# Editing a helical minibinder against ADP-ribosylation factor 1

The target is ADP-ribosylation factor 1 from flowering plants, a small GTPase involved in membrane traffic.

Target sequence: MGLTFTKLFSRLFAKKEMRILMVGLDAAGKTTILYKLKLGEIVTTIPTIGFNVETVEYKNISFTVWDVGGQDKIRPLWRHYFQNTQGLIFVVDSNDRERVVEARDELHRMLNEDELRDAVLLVFANKQDLPNAMNAAEITDKLGLHSLRQRHWYIQSTCATSGEGLYEGLDWLSNNIASKA

The starting binder, 71 residues long: QEYEENMRKYIALADDPEAFMEFNRLQELYKRAVRAGDKAEALRYLRILRDRYPQFRPAFDRFIAELEAQQ

The predicted pose of the binder on its target:
């Protein structure tokens, strides 16, 4: 059974619970992605105390979503969500050249956490519909992805508003989490 | 500002790991009840949060009032 059967068996992975973190700077498009994945009934206005974190279900996958950046004092609180995480989705605004270095720094800081050492990394280079957006190759370079050692990663160009690229990225993530089990 | 004051209190709560874990667990249960449309269960958790964490009482009183006003 060749590689073509990996996609045919993706339904087998749908019965396995998967814990996914989805993070990125504010305004990178994380909420739009959740909406486009048919999670548009997520009540993102549920008032809470603390940093804004949302956990939503998509089939047998649990997504936990928050903005990176901001106060250093809250970063230790993120560790409560790193446990048993199989995949990390990092969403970057491909048109935000001003903050791409901040995004790189946040990504690498998070990847240094021991609890995330075994998580596979999917990068959504989002907002590719914008005419001056950095392409995936430039985002790969700016985020320093080729410097990652022993990290299984992939970058997917996306337009969250249209949904383009989202299923391809999630398909990769699903197949690669299962291959590391 | 109330947001910044609540964030400061939240960060301080983390100095007590058991209380911090309970607080976050109770908020998670409250959010799950809201998503399930179980208004009564959501209010129950909000009242527990309000009563056990009086430093946040004004915020939880507001959350309770907002939820009670929904259909």
């Amino acid at each position: 059974m060749g590689l073509t059967f990996t996609k045919l068996f993706s339904r087998l992975f749908a019965k396995k619970e998967m814990r996914i973190l989805m993070v990125g700077l504010d305004a990178a498009g994380k909420t739009t992605i959740l909406y486009k994945l048919k999670l548009g009934e997520i009540v993102t206005t549920i008032p809470t105390i603390g940093f804004n974190v949302e956990t939503v279900e998509y089939k047998n996958i649990s997504f936990t979503v928050w903005d990176v950046g901001g106060q250093d004092k809250i970063r230790p609180l993120w560790r409560h969500y790193f446990q048993n995480t199989q995949g990390l989705i990092f969403v970057v605004d491909s048109n935000d050249r001003e903050r791409v270095v901040e995004a790189r720094d946040e990504l690498h800081r998070m990847l240094n956490e021991d609890e995330l050492r075994d998580a596979v990394l999917l990068v959504f280079a989002n907002k590719q519909d914008l005419p001056n957006a950095m392409n995936a190759a430039e985002i790969t370079d700016k985020l320093g992805l080729h410097s990652l050692r022993q990290r299984h990663w992939y970058i997917q160009s996306t337009c969250a508003t249209s949904g383009e690229g989202l299923y391809e990225g999630l398909d990769w993530l699903s197949n690669n989490i299962a291959s590391k089990a | 500002q109330e947001y910044e004051e609540n964030m400061r209190k939240y960060i301080a709560l983390a100095d007590d790991p058991e209380a911090f874990m309970e607080f976050n667990r109770l908020q998670e249960l409250y959010k799950r009840a809201v998503r399930a449309g179980d208004k009564a269960e959501a209010l129950r958790y909000l009242r527990i949060l309000r009563d056990r964490y009086p430093q946040f009482r004004p915020a939880f009183d507001r959350f309770i009032a907002e939820l009670e006003a929904q259909q």

The site on the target includes a largely nonpolar loop stretch, I46 to V53, with E41 and V43 just before it and the strand residues E54 and T55 just after. Helical residues, including I74, L77, H80 and Y81, form another part.

Each variant is made from the incumbent, the best design so far, and compared with it. Every structure here, like every gain, loss or tie, is a computed estimate rather than a measurement.

## F to L at position 23

Binder F23, in helix 2, rests against target I49. With leucine there, the variant is level with the incumbent by the score and is not kept. L23 has no consistent target partner, which suggests that this particular contact is dispensable.

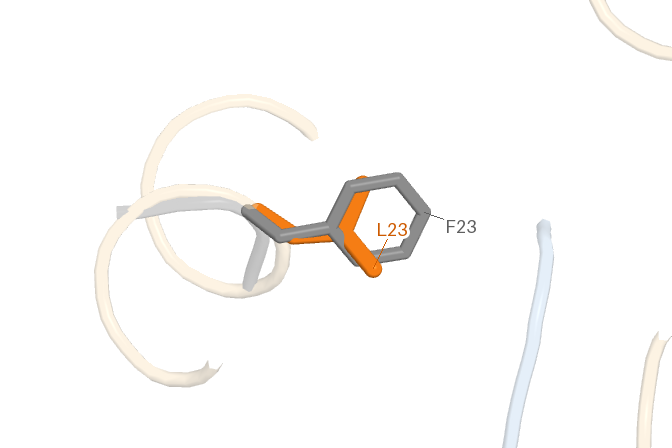
F to L at position 23, with the old side chain gray and the new one orange; target residues, blue in close-ups, are too distant to appear here. Each close-up shows one of several predicted models, with close polar atoms joined by dashes; the text follows the consensus of the predictions, so the two can differ.

## F to N at position 20

Also in helix 2, binder F20 lies against target L77 and H80. Asparagine makes the design far less likely to bind, by the model, and F20 stays. No reliable pose emerges. A small polar amide is probably a poor cover for the target's leucine.

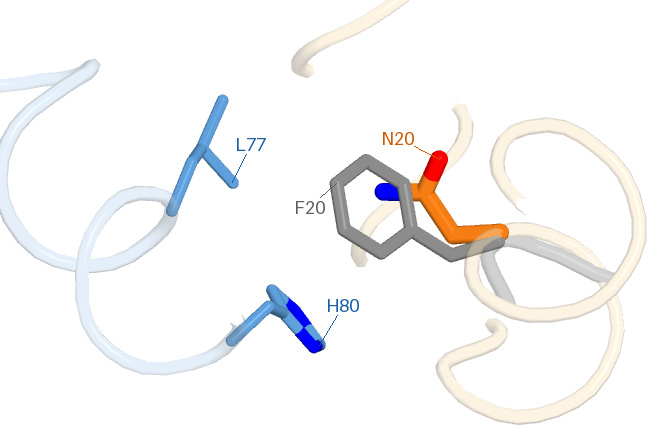
F to N at position 20, overlaid on the earlier pose beside target L77 and H80.

## Q to N at position 27 and R to I at position 35

In helix 2, binder Q27 touches target T48 and I49 and hydrogen-bonds to the I49 backbone, while binder R35 forms a salt bridge with target E54. The double edit is inferior by the score and is dropped.

The pose shifts: N27 hydrogen-bonds to target T48, I35 meets target I46, and binder K31 loses its hold on target T48 and V53. The shorter amide may not reach the I49 backbone, but neither edit can be blamed alone.

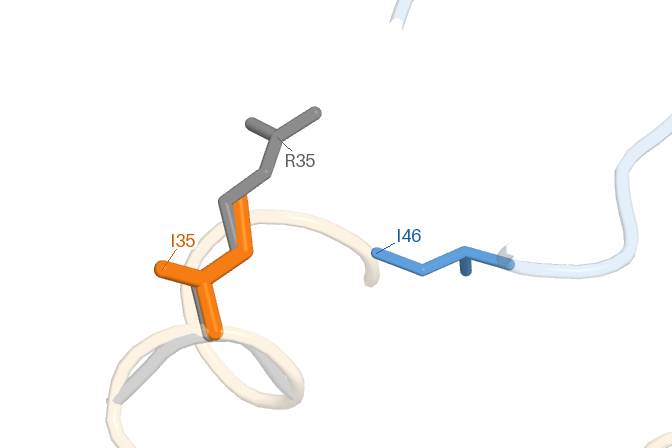
R to I at position 35, with target I46.

## V to I at position 34

Binder V34, in helix 2, contacts target I46. Isoleucine leaves the score essentially unchanged, so valine remains. I34 touches the same residue, and its extra carbon apparently adds little.

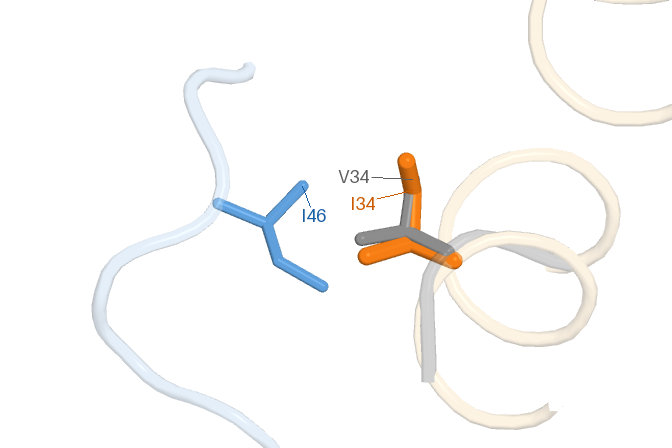
V to I at position 34, beside target I46.

## Y to M at position 30 and K to M at position 31

Both of these binder helix 2 residues touch target I46. Y30 also hydrogen-bonds to the target backbone at P47, while K31 does so at V53 and touches target T48. By the model, the double methionine variant is less likely to bind, and it is set aside.

Its placement on the target is uncertain. Methionine cannot donate a side-chain hydrogen bond, a plausible cost at either position.

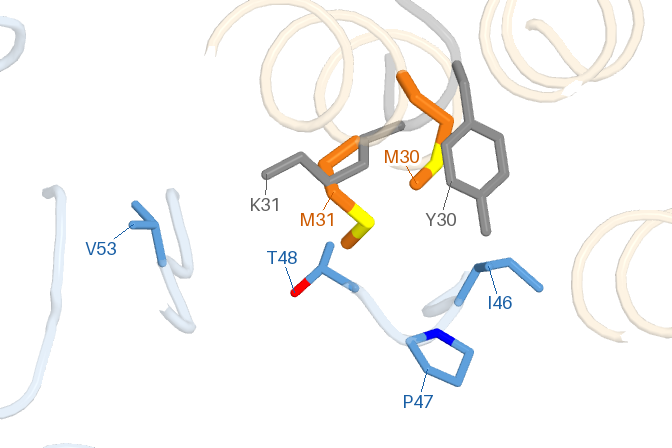
Y to M at position 30 and K to M at position 31, with target I46, P47, T48 and V53.

## A to S at position 14

Binder A14, in helix 1, only grazes target L77. Serine roughly ties by the score and is not adopted. S14 brushes target L77 and H80, and binder E28 gains a hydrogen bond to the target T55 backbone, without evident benefit.

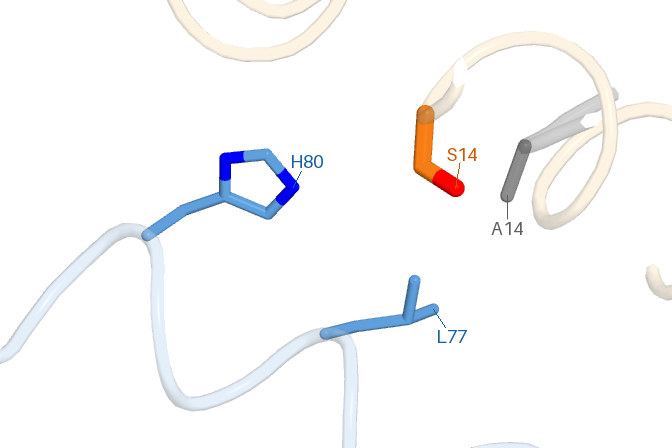
A to S at position 14, near target L77 and H80.

## F to L at position 20

Leucine replaces the binder ring that meets target L77 and H80. The model finds this variant about as likely to bind, and the incumbent stands. L20 keeps the L77 contact, while binder Y10 trades target L77 for I74 and the F51 backbone. Set beside the asparagine result, this suggests that nonpolar character matters more here than aromaticity.

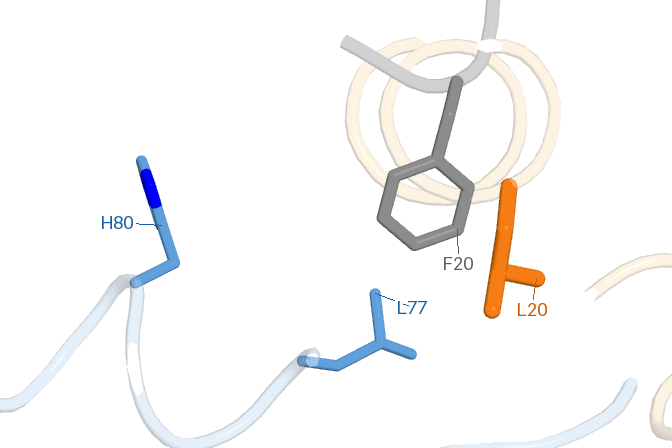
F to L at position 20, with target L77 and H80.

## N to F at position 6 and Q to R at position 27

Binder N6, in helix 1, touches target I49; binder Q27 contacts target T48 and I49 and bonds to the latter's backbone. This variant is far inferior by the score and is discarded.

It has no dependable pose. Two larger side chains may crowd the loop, although their effects cannot be separated. Both variants that replace Q27 so far lose ground, but each carries a second edit.

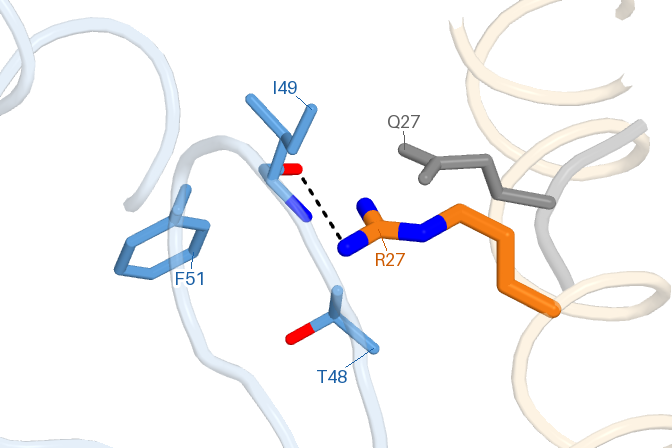
Q to R at position 27, with target T48, I49 and F51.

## M to F at position 21 and E to N at position 28

In helix 2, binder M21 and E28 make only glancing contact with target H80 and T55, respectively. The variant is superior by the score, and both edits carry forward.

F21 lies against target H80 and Y81, N28 meets target E54, and binder R35 gains target E41. The ring may cover more surface, and removing a negative charge near E54 may ease repulsion. Either could explain the gain.

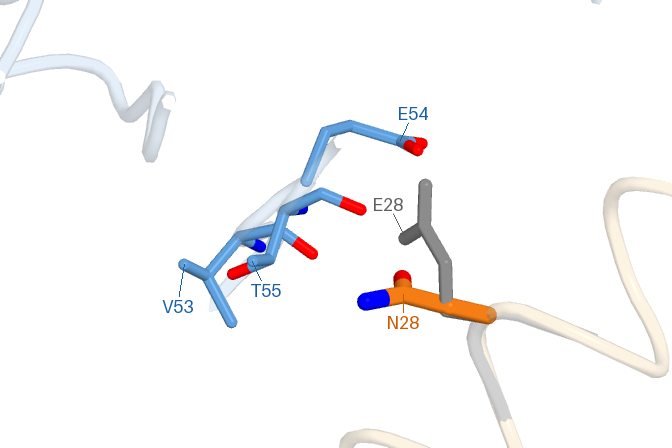
E to N at position 28, with target V53, E54 and T55.

## A to G at position 14

In the new incumbent, binder A14 sits against target H80. Glycine makes binding more likely, by the model, and is kept. The G14 backbone hydrogen-bonds to H80. Glycine usually destabilizes a helix, but here it may allow a close approach that alanine and serine both obstruct.

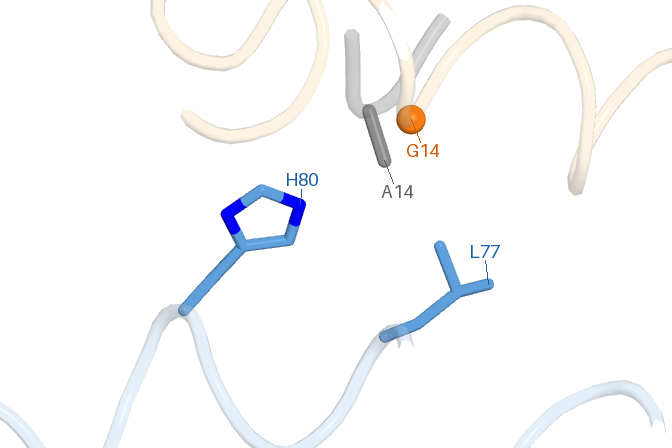
A to G at position 14, with target L77 and H80.

## R to V at position 35

Binder R35 now touches target V43 and pairs with target E54. The valine variant is superior by the score and becomes the incumbent.

V35 nestles against target E41 and V43, and binder Y3 gains a hydrogen bond to target Q71. Compact nonpolar contact may be worth more than the salt bridge, since pairing charges costs hydration. The earlier isoleucine came with another edit and a shifted pose, so it does not contradict this reading.

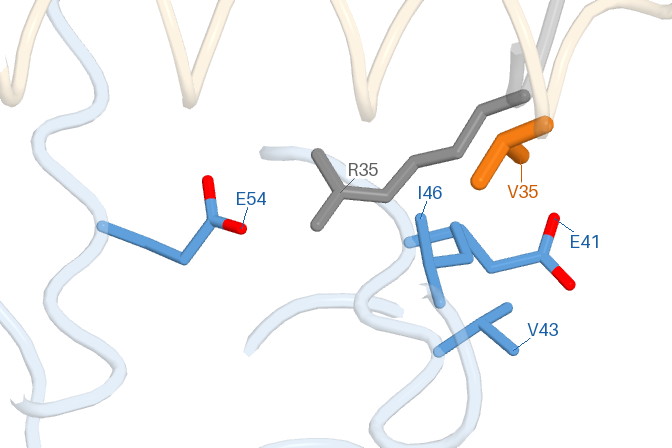
R to V at position 35, with target E41, V43, I46 and E54.

## Q to A at position 70

Binder Q70, in the loop at the chain's end, has no lasting target contact. Alanine makes no appreciable difference to the score and is not retained. A70 also stays clear of the target, which probably explains the tie.

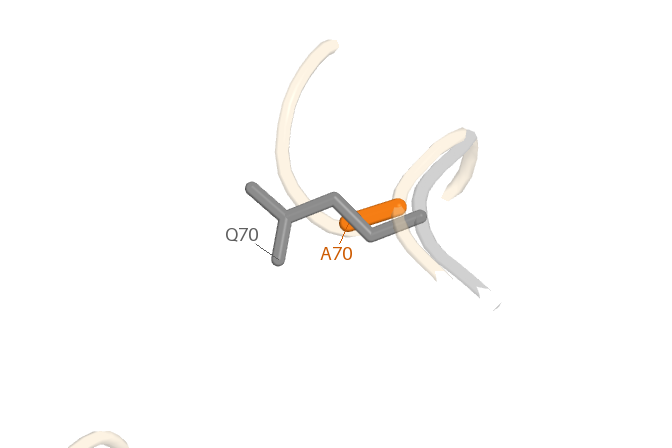
Q to A at position 70, with no target residue near enough to draw.

## F to M at position 21

Binder F21 contacts target H80 and Y81, and this edit restores the starting methionine. By the model, the result is more likely to bind, and it takes over as incumbent.

M21 now reaches both residues. Binder N28 moves from target E54 to T55, bonding to its backbone, and binder I11 gains target I74. A flexible side chain may let the helices settle better. This hints that N28 drove the earlier paired gain, though other edits have since changed the background.

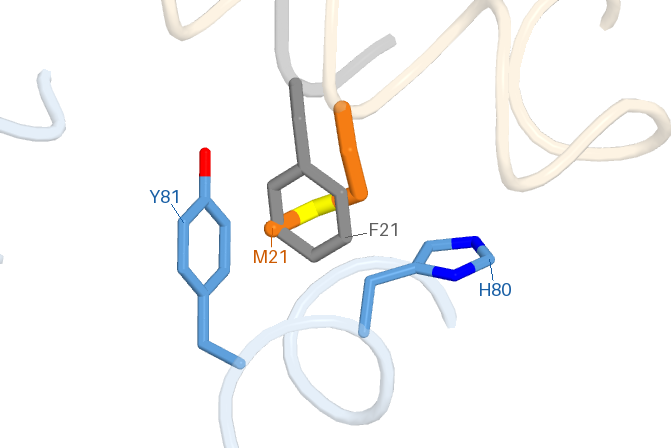
F to M at position 21, beside target H80 and Y81.

## Y to H at position 10

From helix 1, binder Y10 spans target I49, G50, F51 and L77. Histidine is inferior by the score, so tyrosine stays. H10 keeps target G50 and F51 and bonds to the F51 backbone, but loses I49 and L77. The smaller, more polar ring seems less able to bridge the target's loop and helix.

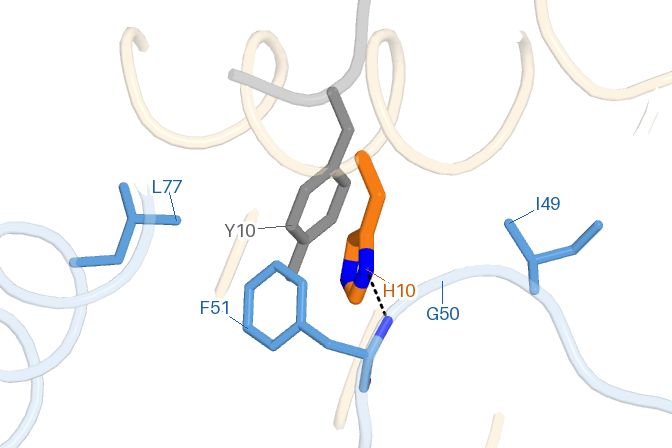
Y to H at position 10, with target I49, G50, F51 and L77.

## V to S at position 35

Binder V35 rests on target E41 and V43. With serine the model rates binding as less likely, and V35 remains. S35 only skims target E41, V43 and I46, and binder N28 loses target T55. Smallness alone appears insufficient; valine's nonpolar bulk probably matters.

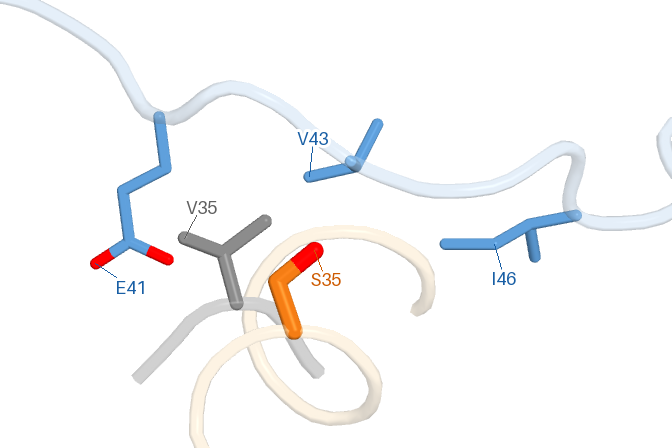
V to S at position 35, with target E41, V43 and I46.

## F to H at position 63

Binder F63, in helix 4, covers target P47, T48 and I49. By the score, the histidine variant is inferior, and it is dropped. H63 makes no sustained target contact, perhaps because its polar ring favors water over this surface.

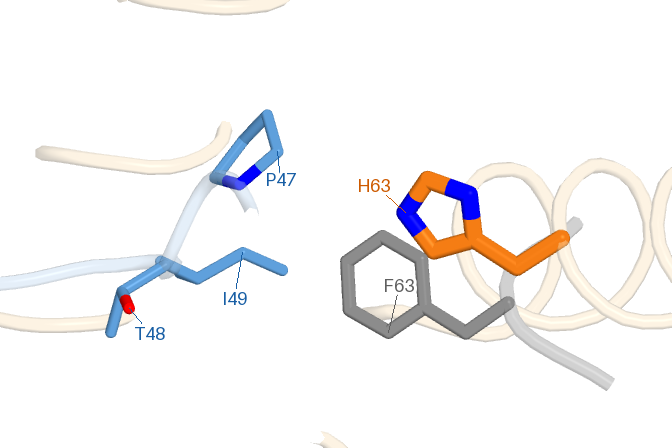
F to H at position 63, with target P47, T48 and I49.

## Y to K at position 30

Binder Y30 leans on target I46 and bonds to the target P47 backbone. Lysine is far inferior by the score and is not kept. K30 preserves both interactions, so these contacts do not explain the large drop. The ring's breadth and rigidity may matter, as may changes elsewhere: binder M7 and I11 lose target G50 and I74, respectively.

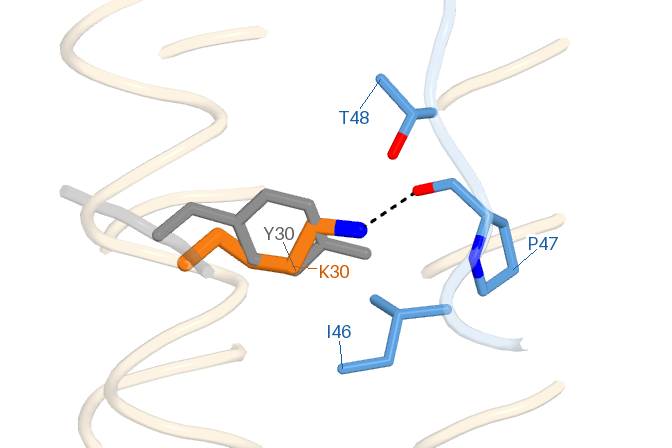
Y to K at position 30, with target I46, P47 and T48.

## F to K at position 20

Lysine replaces binder F20, which still contacts target L77 and H80. The variant is far less likely to bind, by the model, and the incumbent holds. As with asparagine, no trustworthy pose is found. Burying a charge against leucine is probably costly.

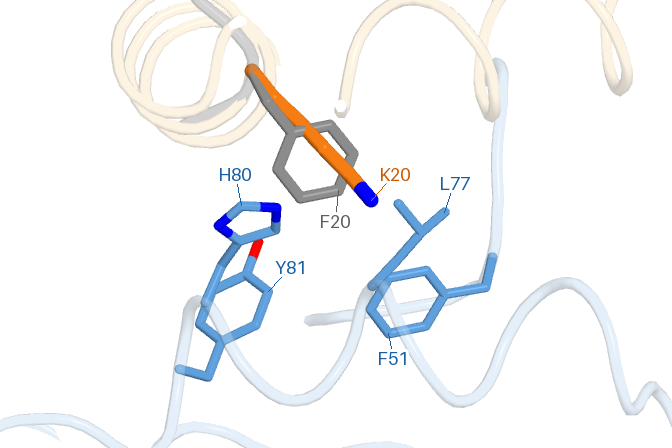
F to K at position 20, overlaid on the earlier pose with target F51, L77, H80 and Y81.

## The resulting design

The overall best design: QEYEENMRKYIALGDDPEAFMEFNRLQNLYKRAVVAGDKAEALRYLRILRDRYPQFRPAFDRFIAELEAQQ

It carries A to G at position 14, E to N at position 28 and R to V at position 35. It is far superior to the start by the score, and its interface is predicted with confidence.

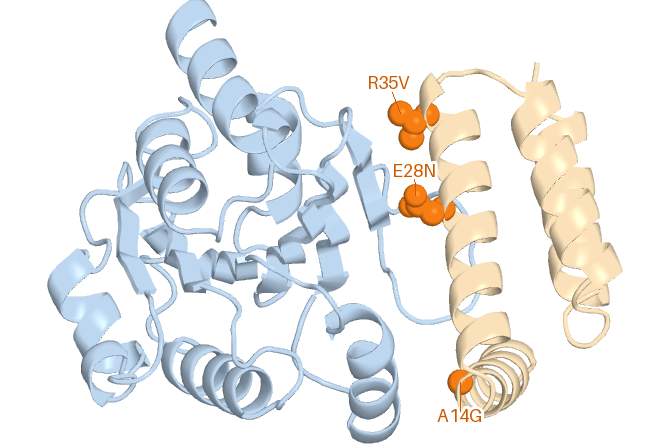
The whole final complex, with the target pale blue, the binder pale orange and side chains that differ from the start as orange spheres.

## What this target wants from a binder

The predictions favor nonpolar cover for the target loop around I46 and I49, supplied by binder Y10, Y30, V34 and F63, with F23, F56, A59 and F60 also surrounding I49. Large aromatic side chains fare better at positions 10, 30 and 63 than the histidine or lysine tried there. Binder Q27, N28, Y30 and K31 add hydrogen bonds to the target backbone, which argues for keeping polar groups of that reach, although positions 27, 28 and 31 are never edited alone.

Near target L77, H80 and Y81, the model prefers phenylalanine or leucine at binder position 20, flexible methionine at 21 and glycine at 14. Beside target V43, it prefers compact, nonpolar valine at position 35 to arginine or serine. The single edits it most strongly disfavors put a polar or charged side chain at position 20, or lysine in place of the ring at position 30.